# Side-chain swaps in an antibody against a Leptotrichia DUF1871 protein

The target is a DUF1871 domain-containing protein from Leptotrichia: MKFKKYNKKEEMYKIKKLENNIKEIIDFWDPIKLLSFAPQDEYDFEIKQIKNKMLINKDIKTDELALVIQTVFKNAFGEDVYYSDENIEFDIAKKILKKCI

The starting antibody Fv, numbered sequentially along each chain, is: VH: QVQLQESGAGLVKPSETLSLTCGVAGGSIDDYVWSWIRQPPGKGLEWIGEIDDSGETNYNPSLKSRVTISVDTSKSQFSLKLSSVTAADTAVYYCARTDGDIPLFGALDYWGQGTLVTVSS VL: DIQMTQSPSILSASVGDRVTITCRASQSYVIGLAWYQQKPGKAPTLVIYDALILASGVPSRFSGTESGTEFTLTISSLQPDDFATYYCQQLDADPNTFGQGTKLEIK

Modelled complex:
């Protein structure tokens, strides 16, 4: 997507809304169980990676987004900390897509 | 590998027009947004404005009445004109590119080396 | 215009230190924030975009945070190459204003 100057304010608002929607779902999920002990921004890097993948692929399907979520969290925390569950990742992806349509 | 180079007169008299050209080598001018930024000696950075490959511009409101940015895609160049200059316009002038990719959101990933323009009688 | 206020203006530190530079926006919901490094006599170079994401080739000791209107740049273990002036830039609204800069110098 090209950054268009005429619509800059509206495009930035849409991107911020998408990011906030992803954040609400990811923070509630709290897959590493850290938010009760740590700053509320600890997943913000992962959230931005997921957002950026969705902005690049506007037709992303639920199974594709689930794989993005899995990959992002495995890379960030390692397989020793992040316990991947295909059904949970699919369900989180489904919630994200539903909230952003 | 993209390279940007500013050129133009380094000395401009008060009330005249400052004119600079940025040459773009090693890449296409299409699909990018091209910016001018200035930095008075010893001071911070000021965004002047930008232009896309279709010629659409966006200018800093504080300078808008005096600024013209243009693009010549056939020469892989874009330019800055700043009219009615005063000593306050003395600065190092940079051209820069913002990648059109969504992740960068207008961040300036390539900069020219800068050229000092002095406004003096 | 969105004003970007950096603090501190000057930061003295030693090699190996952890340093943090702060940028505060005058309005909520700035999302297009970038950080730049500038060495004397040179053009700025992009360090971080979208508040948190490292630009290509930037060492992993650099990181960013975002919370409300407050953005930080942290260098976890300062190296000699990191002594420079750092600027934030908001990209949410025109004009795309820069912070006034933070000079990071050797103690």

Every structure and outcome here is computed rather than measured, so treat the effects as likely but untested.

## The heavy-chain loops

The first trial makes the swap G100F in heavy-chain CDR-H3, where the glycine grazes target M1, K2 and F3. How does this variant fare against the starting design?

It fares far worse in the prediction, with no reliable bound position. The loop may need glycine's flexibility, or may lack room for a ring. The start remains the working design.

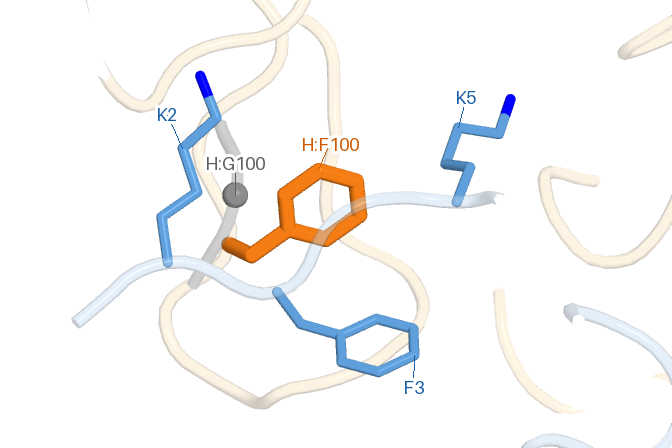
Heavy-chain G100F with target K2, F3 and K5, showing the old side chain in gray, the new one in orange and target residues in blue. Each close-up shows one of several predicted models, with close polar atoms joined by dashes; some don't hold up in repeat predictions, and the text doesn't count them.

Heavy-chain E50, in CDR-H2, has no consistent contact with the target at this stage. Does E50Y sacrifice binding strength?

Yes, predicted strength drops, and the docking becomes uncertain. The starting contacts do not explain why.

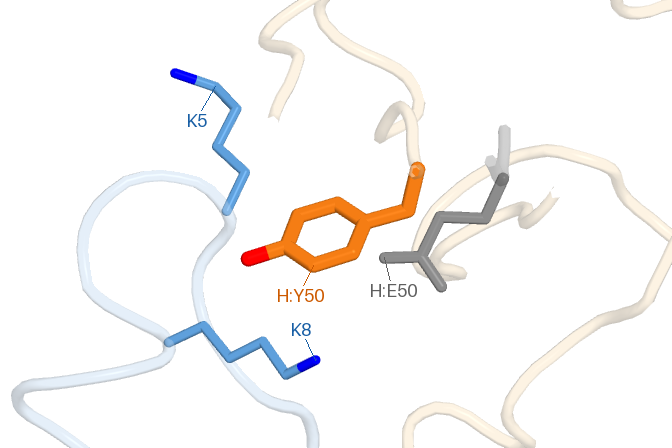
Heavy-chain E50Y with target K5 and K8.

Heavy-chain P103, in CDR-H3, rests against target I56. Would a P103S variant bind less well than the working design?

Yes, it is predicted to bind far less well, and no convincing complex emerges. Serine probably gives up both a nonpolar contact and the stiffness that proline lends a loop.

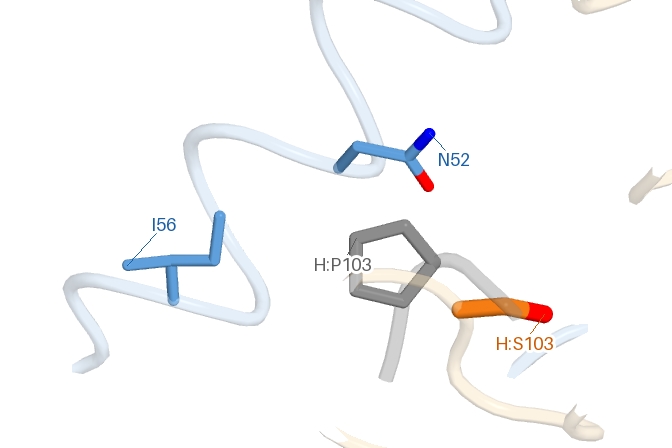
Heavy-chain P103S, overlaid on the earlier design's pose, with target N52 and I56.

Nearby, heavy-chain D101 has no regular partner on the target. What is the outcome of reversing its charge with D101R?

Predicted binding improves, and D101R joins the working design. The arginine only brushes target I56, but light-chain D50 gains a hydrogen bond to target N52, while light-chain D92 meets target M12 and forms a salt bridge with target K16. The benefit may be indirect, coming from how the antibody sits.

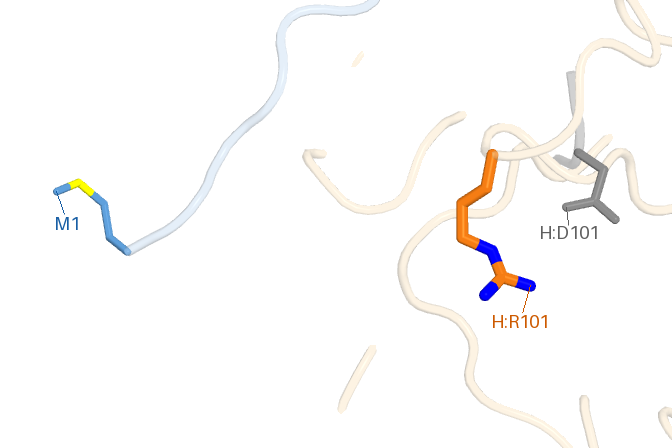
Heavy-chain D101R with target M1.

## CDR-H3 and the surrounding loops

This trial combines heavy-chain R101S and P103A with light-chain L52V. The arginine skims target I56, the proline lies against target L55 and I56, and the CDR-L2 leucine nestles among target D44, F45 and K48. What does the trio do to binding?

It severely impairs modelled binding, leaving no trustworthy pose. All three side chains shrink, so lost packing is plausible, but no single swap can be blamed.

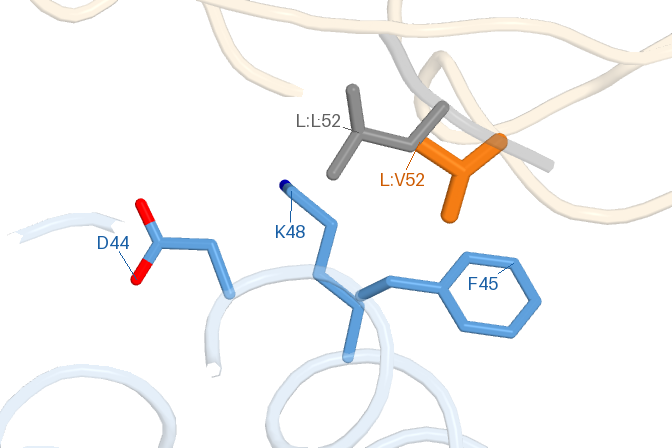
Light-chain L52V with target D44, F45 and K48.

Heavy-chain P103S returns, now with R101 in place and the proline touching both target L55 and I56. Is it expected to increase affinity?

No, a large decrease is expected, and again the antibody cannot be placed reliably. The same result in two backgrounds suggests that proline's shape matters here.

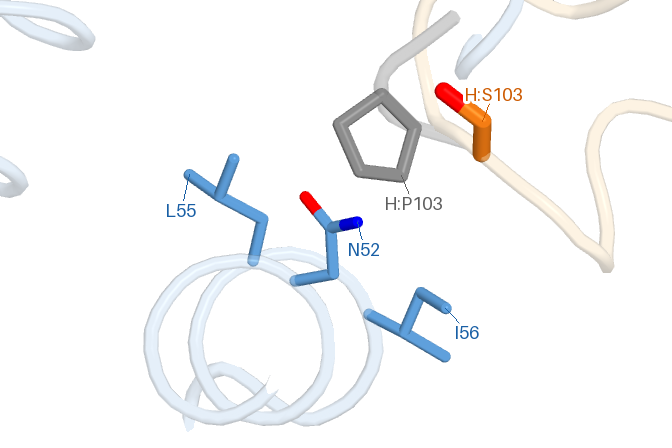
Heavy-chain P103S with target N52, L55 and I56.

Next come heavy-chain S54M and light-chain L52W and L91D together. The CDR-H2 serine sits against target F3, L52 contacts target D44, F45 and K48, and L91 in CDR-L3 lightly touches target K8 and M12. How does this variant compare with the working design?

Its computed binding is far worse, with no clear docking arrangement. Tryptophan might crowd its site, or aspartate might be costly to bury, but the effects cannot be separated.

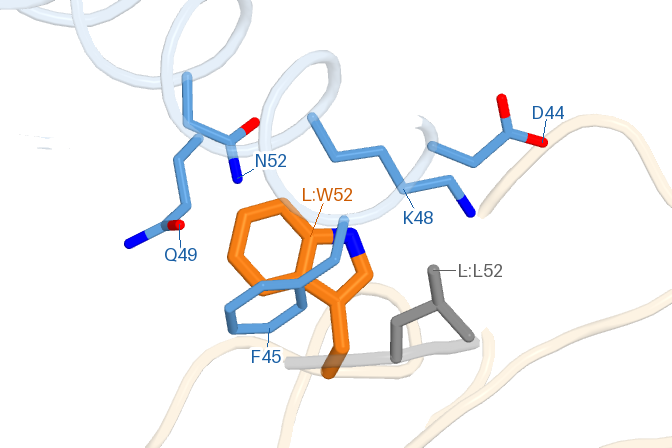
Light-chain L52W with target D44, F45, K48, Q49 and N52.

Another trial joins heavy-chain E50L and I102F with light-chain D92E. By now E50 forms a salt bridge with target K8, I102 just reaches target I56, and D92 touches target M12 while pairing with target K16. Do these swaps cost binding strength?

Yes, a great deal is predicted to go, and the bound geometry is unresolved. Removing the heavy-chain E50 charge is one candidate, consistent with E50Y, though either larger side chain could also interfere.

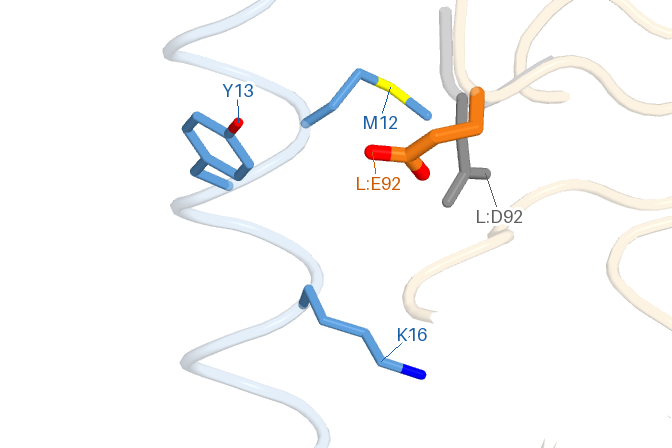
Light-chain D92E with target M12, Y13 and K16.

## Along the target's helices

Light-chain Y29, in CDR-L1, leans on target K16. Would a Y29D variant bind less well?

No, it is predicted to bind about as well, and the working design keeps its tyrosine. A backbone hydrogen bond with target K16 replaces the packing, perhaps an even trade.

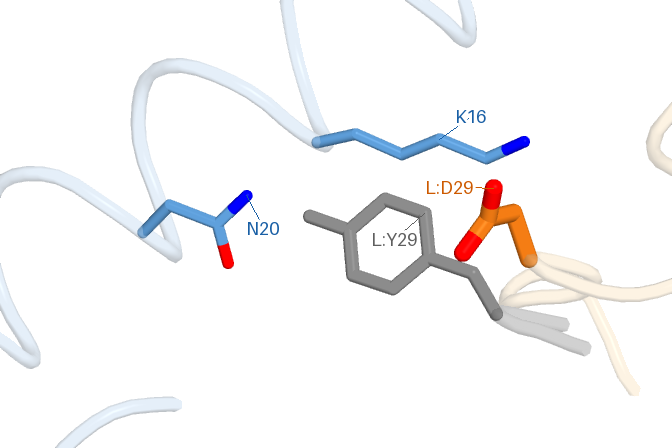
Light-chain Y29D with target K16 and N20.

The ring of heavy-chain F105, in CDR-H3, presses against target I15, K51 and L55. How would you characterise the outcome of F105I?

Predicted binding is greatly improved, and the swap is carried forward. Isoleucine contacts target M12, while neighbouring heavy-chain L104 gains packing against target K8, E11 and M12. The smaller side chain probably lets the loop settle more snugly onto that helix.

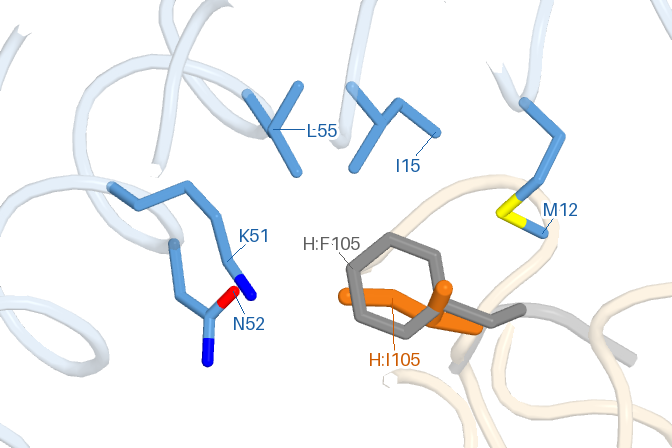
Heavy-chain F105I with target M12, I15, K51, N52 and L55.

Light-chain D50, in CDR-L2, forms salt bridges with target K48 and K51 and a hydrogen bond with target N52. It also meets K48 through packing and a backbone hydrogen bond, although the like-charged target E19 is close. What does D50Y do to binding?

It sharply impairs predicted binding, and no dependable pose remains. Any relief from repulsion seems outweighed by losing the salt bridges and having to fit a bulky ring.

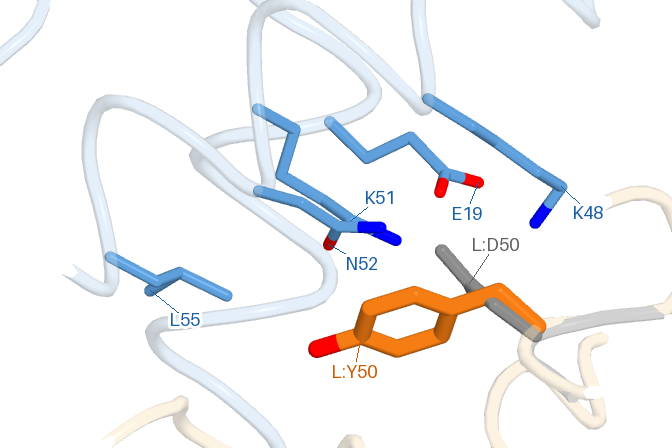
Light-chain D50Y, overlaid on the earlier design's pose, with target E19, K48, K51, N52 and L55.

Light-chain Y29D is tried on the updated working design, where the tyrosine shares a backbone hydrogen bond with target K16. Should we expect higher affinity?

No, little change is expected, and the swap is set aside. The hydrogen bond survives, which may explain the tolerance. Heavy-chain I102 shifts from target I56 to L55, and heavy-chain I105 loses touch with target M12.

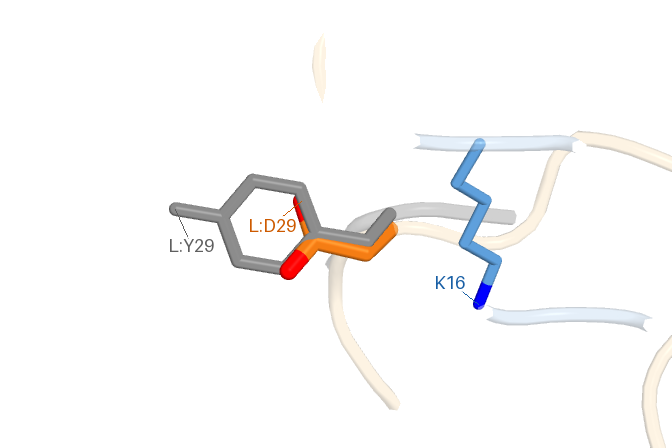
Light-chain Y29D with target K16.

## CDR-H2 and the target's N-terminal stretch

Now heavy-chain D53S and E56N accompany light-chain Y29D. Beforehand, D53 has no stable target contact, E56 rests on target K4, and Y29 has its backbone hydrogen bond with target K16. How does the combination fare?

It fares better in the prediction, and all three swaps enter the working design. On the heavy chain, S53 grazes target M1 and F3, and N56 lies against target K5. Heavy-chain D52 gains packing with target F3, heavy-chain S54 hydrogen-bonds to that residue's backbone, and heavy-chain T57 makes a backbone hydrogen bond with target K5.

Light-chain D29 forms a salt bridge with target K16, light-chain E66 is no longer near the like-charged target D44, and heavy-chain I105 loses its target M12 contact. Since Y29D alone changes little, a better-seated CDR-H2 is the likely explanation, though no individual swap can claim the credit.

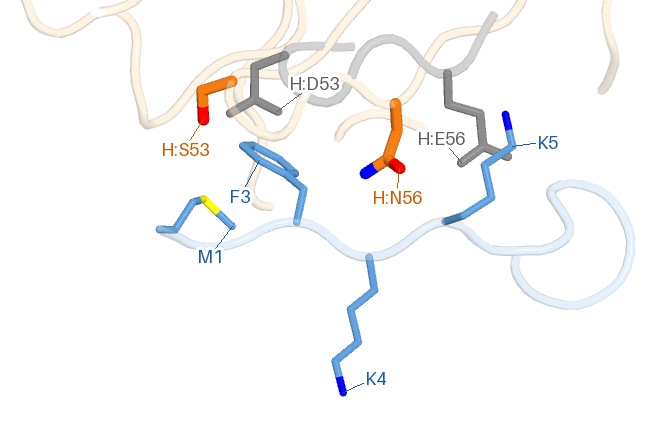
Heavy-chain E56N and D53S with target M1, F3, K4 and K5.

## The light-chain loops

Light-chain D94, in CDR-L3, lies against target K8 and forms a salt bridge with it. Does D94I sacrifice binding strength?

Yes, modelled strength falls. Isoleucine keeps the packing but cannot pair with the lysine's charge, which is probably the main cost. Heavy-chain D52, T57 and R101 also lose contacts with target F3, K5 and M1, respectively, and light-chain E66 again approaches target D44.

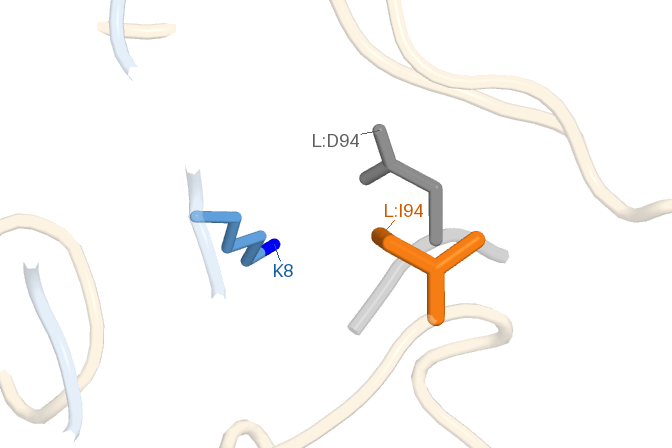
Light-chain D94I with target K8.

Light-chain I31, in CDR-L1, tucks against target M12, I15 and K16. Would an I31E variant bind less well than the working design?

No, predicted binding is about the same, and isoleucine stays. Glutamate keeps the target M12 contact and forms salt bridges with target K48 and K51, but packs less widely and sits near target E19. The gains and costs plausibly cancel.

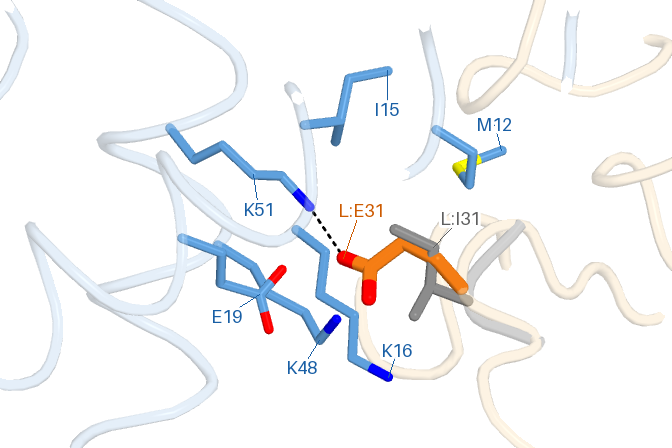
Light-chain I31E with target M12, I15, K16, E19, K48 and K51.

Light-chain D50 still pairs with target K48 and K51 and hydrogen-bonds to target N52. What is the outcome of D50Y in this background?

Computed binding is again badly impaired, with no settled placement on the target. The added CDR-H2 contacts apparently cannot make up for replacing this aspartate.

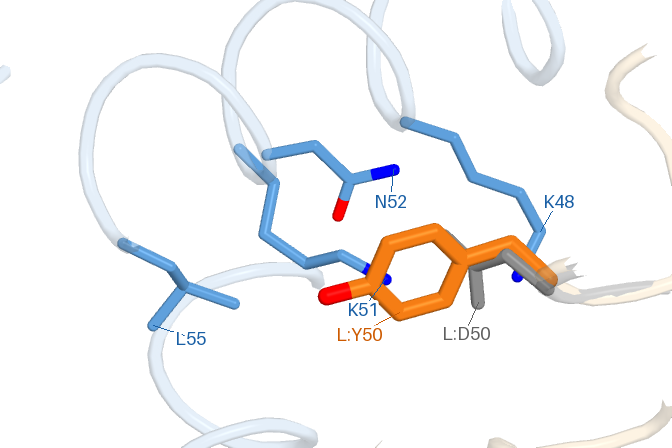
Light-chain D50Y, overlaid on the earlier design's pose, with target K48, K51, N52 and L55.

This trial makes the light-chain swaps D29L, Y49F and I53D. D29 has a salt bridge with target K16, framework residue Y49 brushes target N52, and I53 in CDR-L2 covers target F45 and K48. What do they do to binding?

They are predicted to impair it greatly, and the complex becomes ill-defined. Placing a charge against the target F45 ring is a reasonable suspect, but the other swaps may contribute.

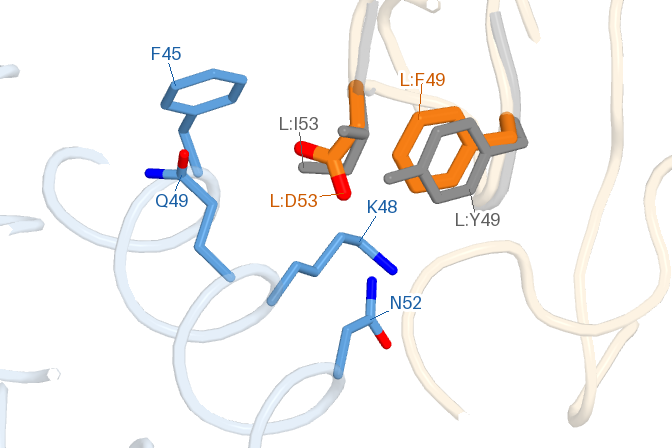
Light-chain I53D and Y49F, overlaid on the earlier design's pose, with target F45, K48, Q49 and N52.

## CDR-H2 beside target K5

Heavy-chain N56 rests against target K5. Is N56D expected to increase affinity?

No, a decrease is expected. Aspartate only skims target K4 and Y6, heavy-chain S54 loses its hold on target F3, and heavy-chain T57 loses its hydrogen bond with target K5. Despite the nearby lysines, a neutral amide seems to seat this loop better, consistent with those hydrogen bonds also being absent with the original glutamate.

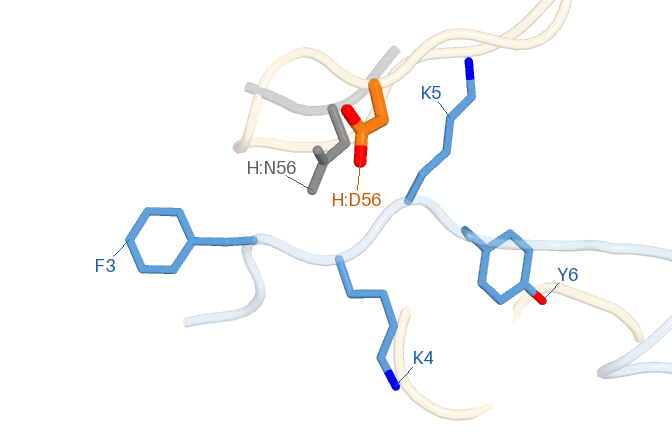
Heavy-chain N56D with target F3, K4, K5 and Y6.

## The whole interface

The best design carries heavy-chain D53S, E56N, D101R and F105I plus light-chain Y29D. It is predicted to bind far better than the start, through a confidently modelled interface.

Its sequence is: VH: QVQLQESGAGLVKPSETLSLTCGVAGGSIDDYVWSWIRQPPGKGLEWIGEIDSSGNTNYNPSLKSRVTISVDTSKSQFSLKLSSVTAADTAVYYCARTDGRIPLIGALDYWGQGTLVTVSS VL: DIQMTQSPSILSASVGDRVTITCRASQSDVIGLAWYQQKPGKAPTLVIYDALILASGVPSRFSGTESGTEFTLTISSLQPDDFATYYCQQLDADPNTFGQGTKLEIK

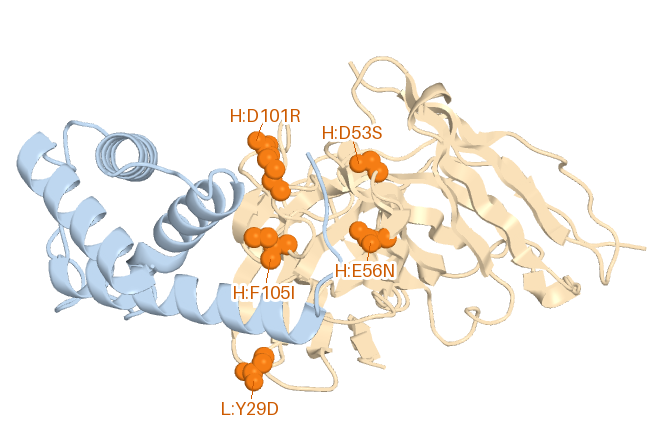
The whole final complex, with the target in pale blue, the binder in pale orange and side chains that differ from the start as orange spheres.

The predictions favor acidic side chains facing the lysines on the target's helices. Light-chain D50 and E66 pair with target K48, with D50 also reaching target K51, while light-chain D94 and heavy-chain E50 pair with target K8. Light-chain positions 29 and 31 are more forgiving, accepting either an acid or their original residue.

They also favor moderately sized nonpolar side chains. In heavy-chain CDR-H3, that means proline at 103 and isoleucine over phenylalanine at 105, with L104 spread across target Y6, K8, E11, M12 and I15. The same loop does better with glycine than phenylalanine at 100, and with arginine than aspartate at 101. Light-chain L52 and I53 cover target F45, though neither is tested alone.

Along the target's N-terminal stretch, the predictions favor neutral polar residues at heavy-chain 56 and, less certainly, 53. They argue against adding an acid there simply because lysines are near, and against trading the acids that face target K8, K48 and K51 for uncharged bulk.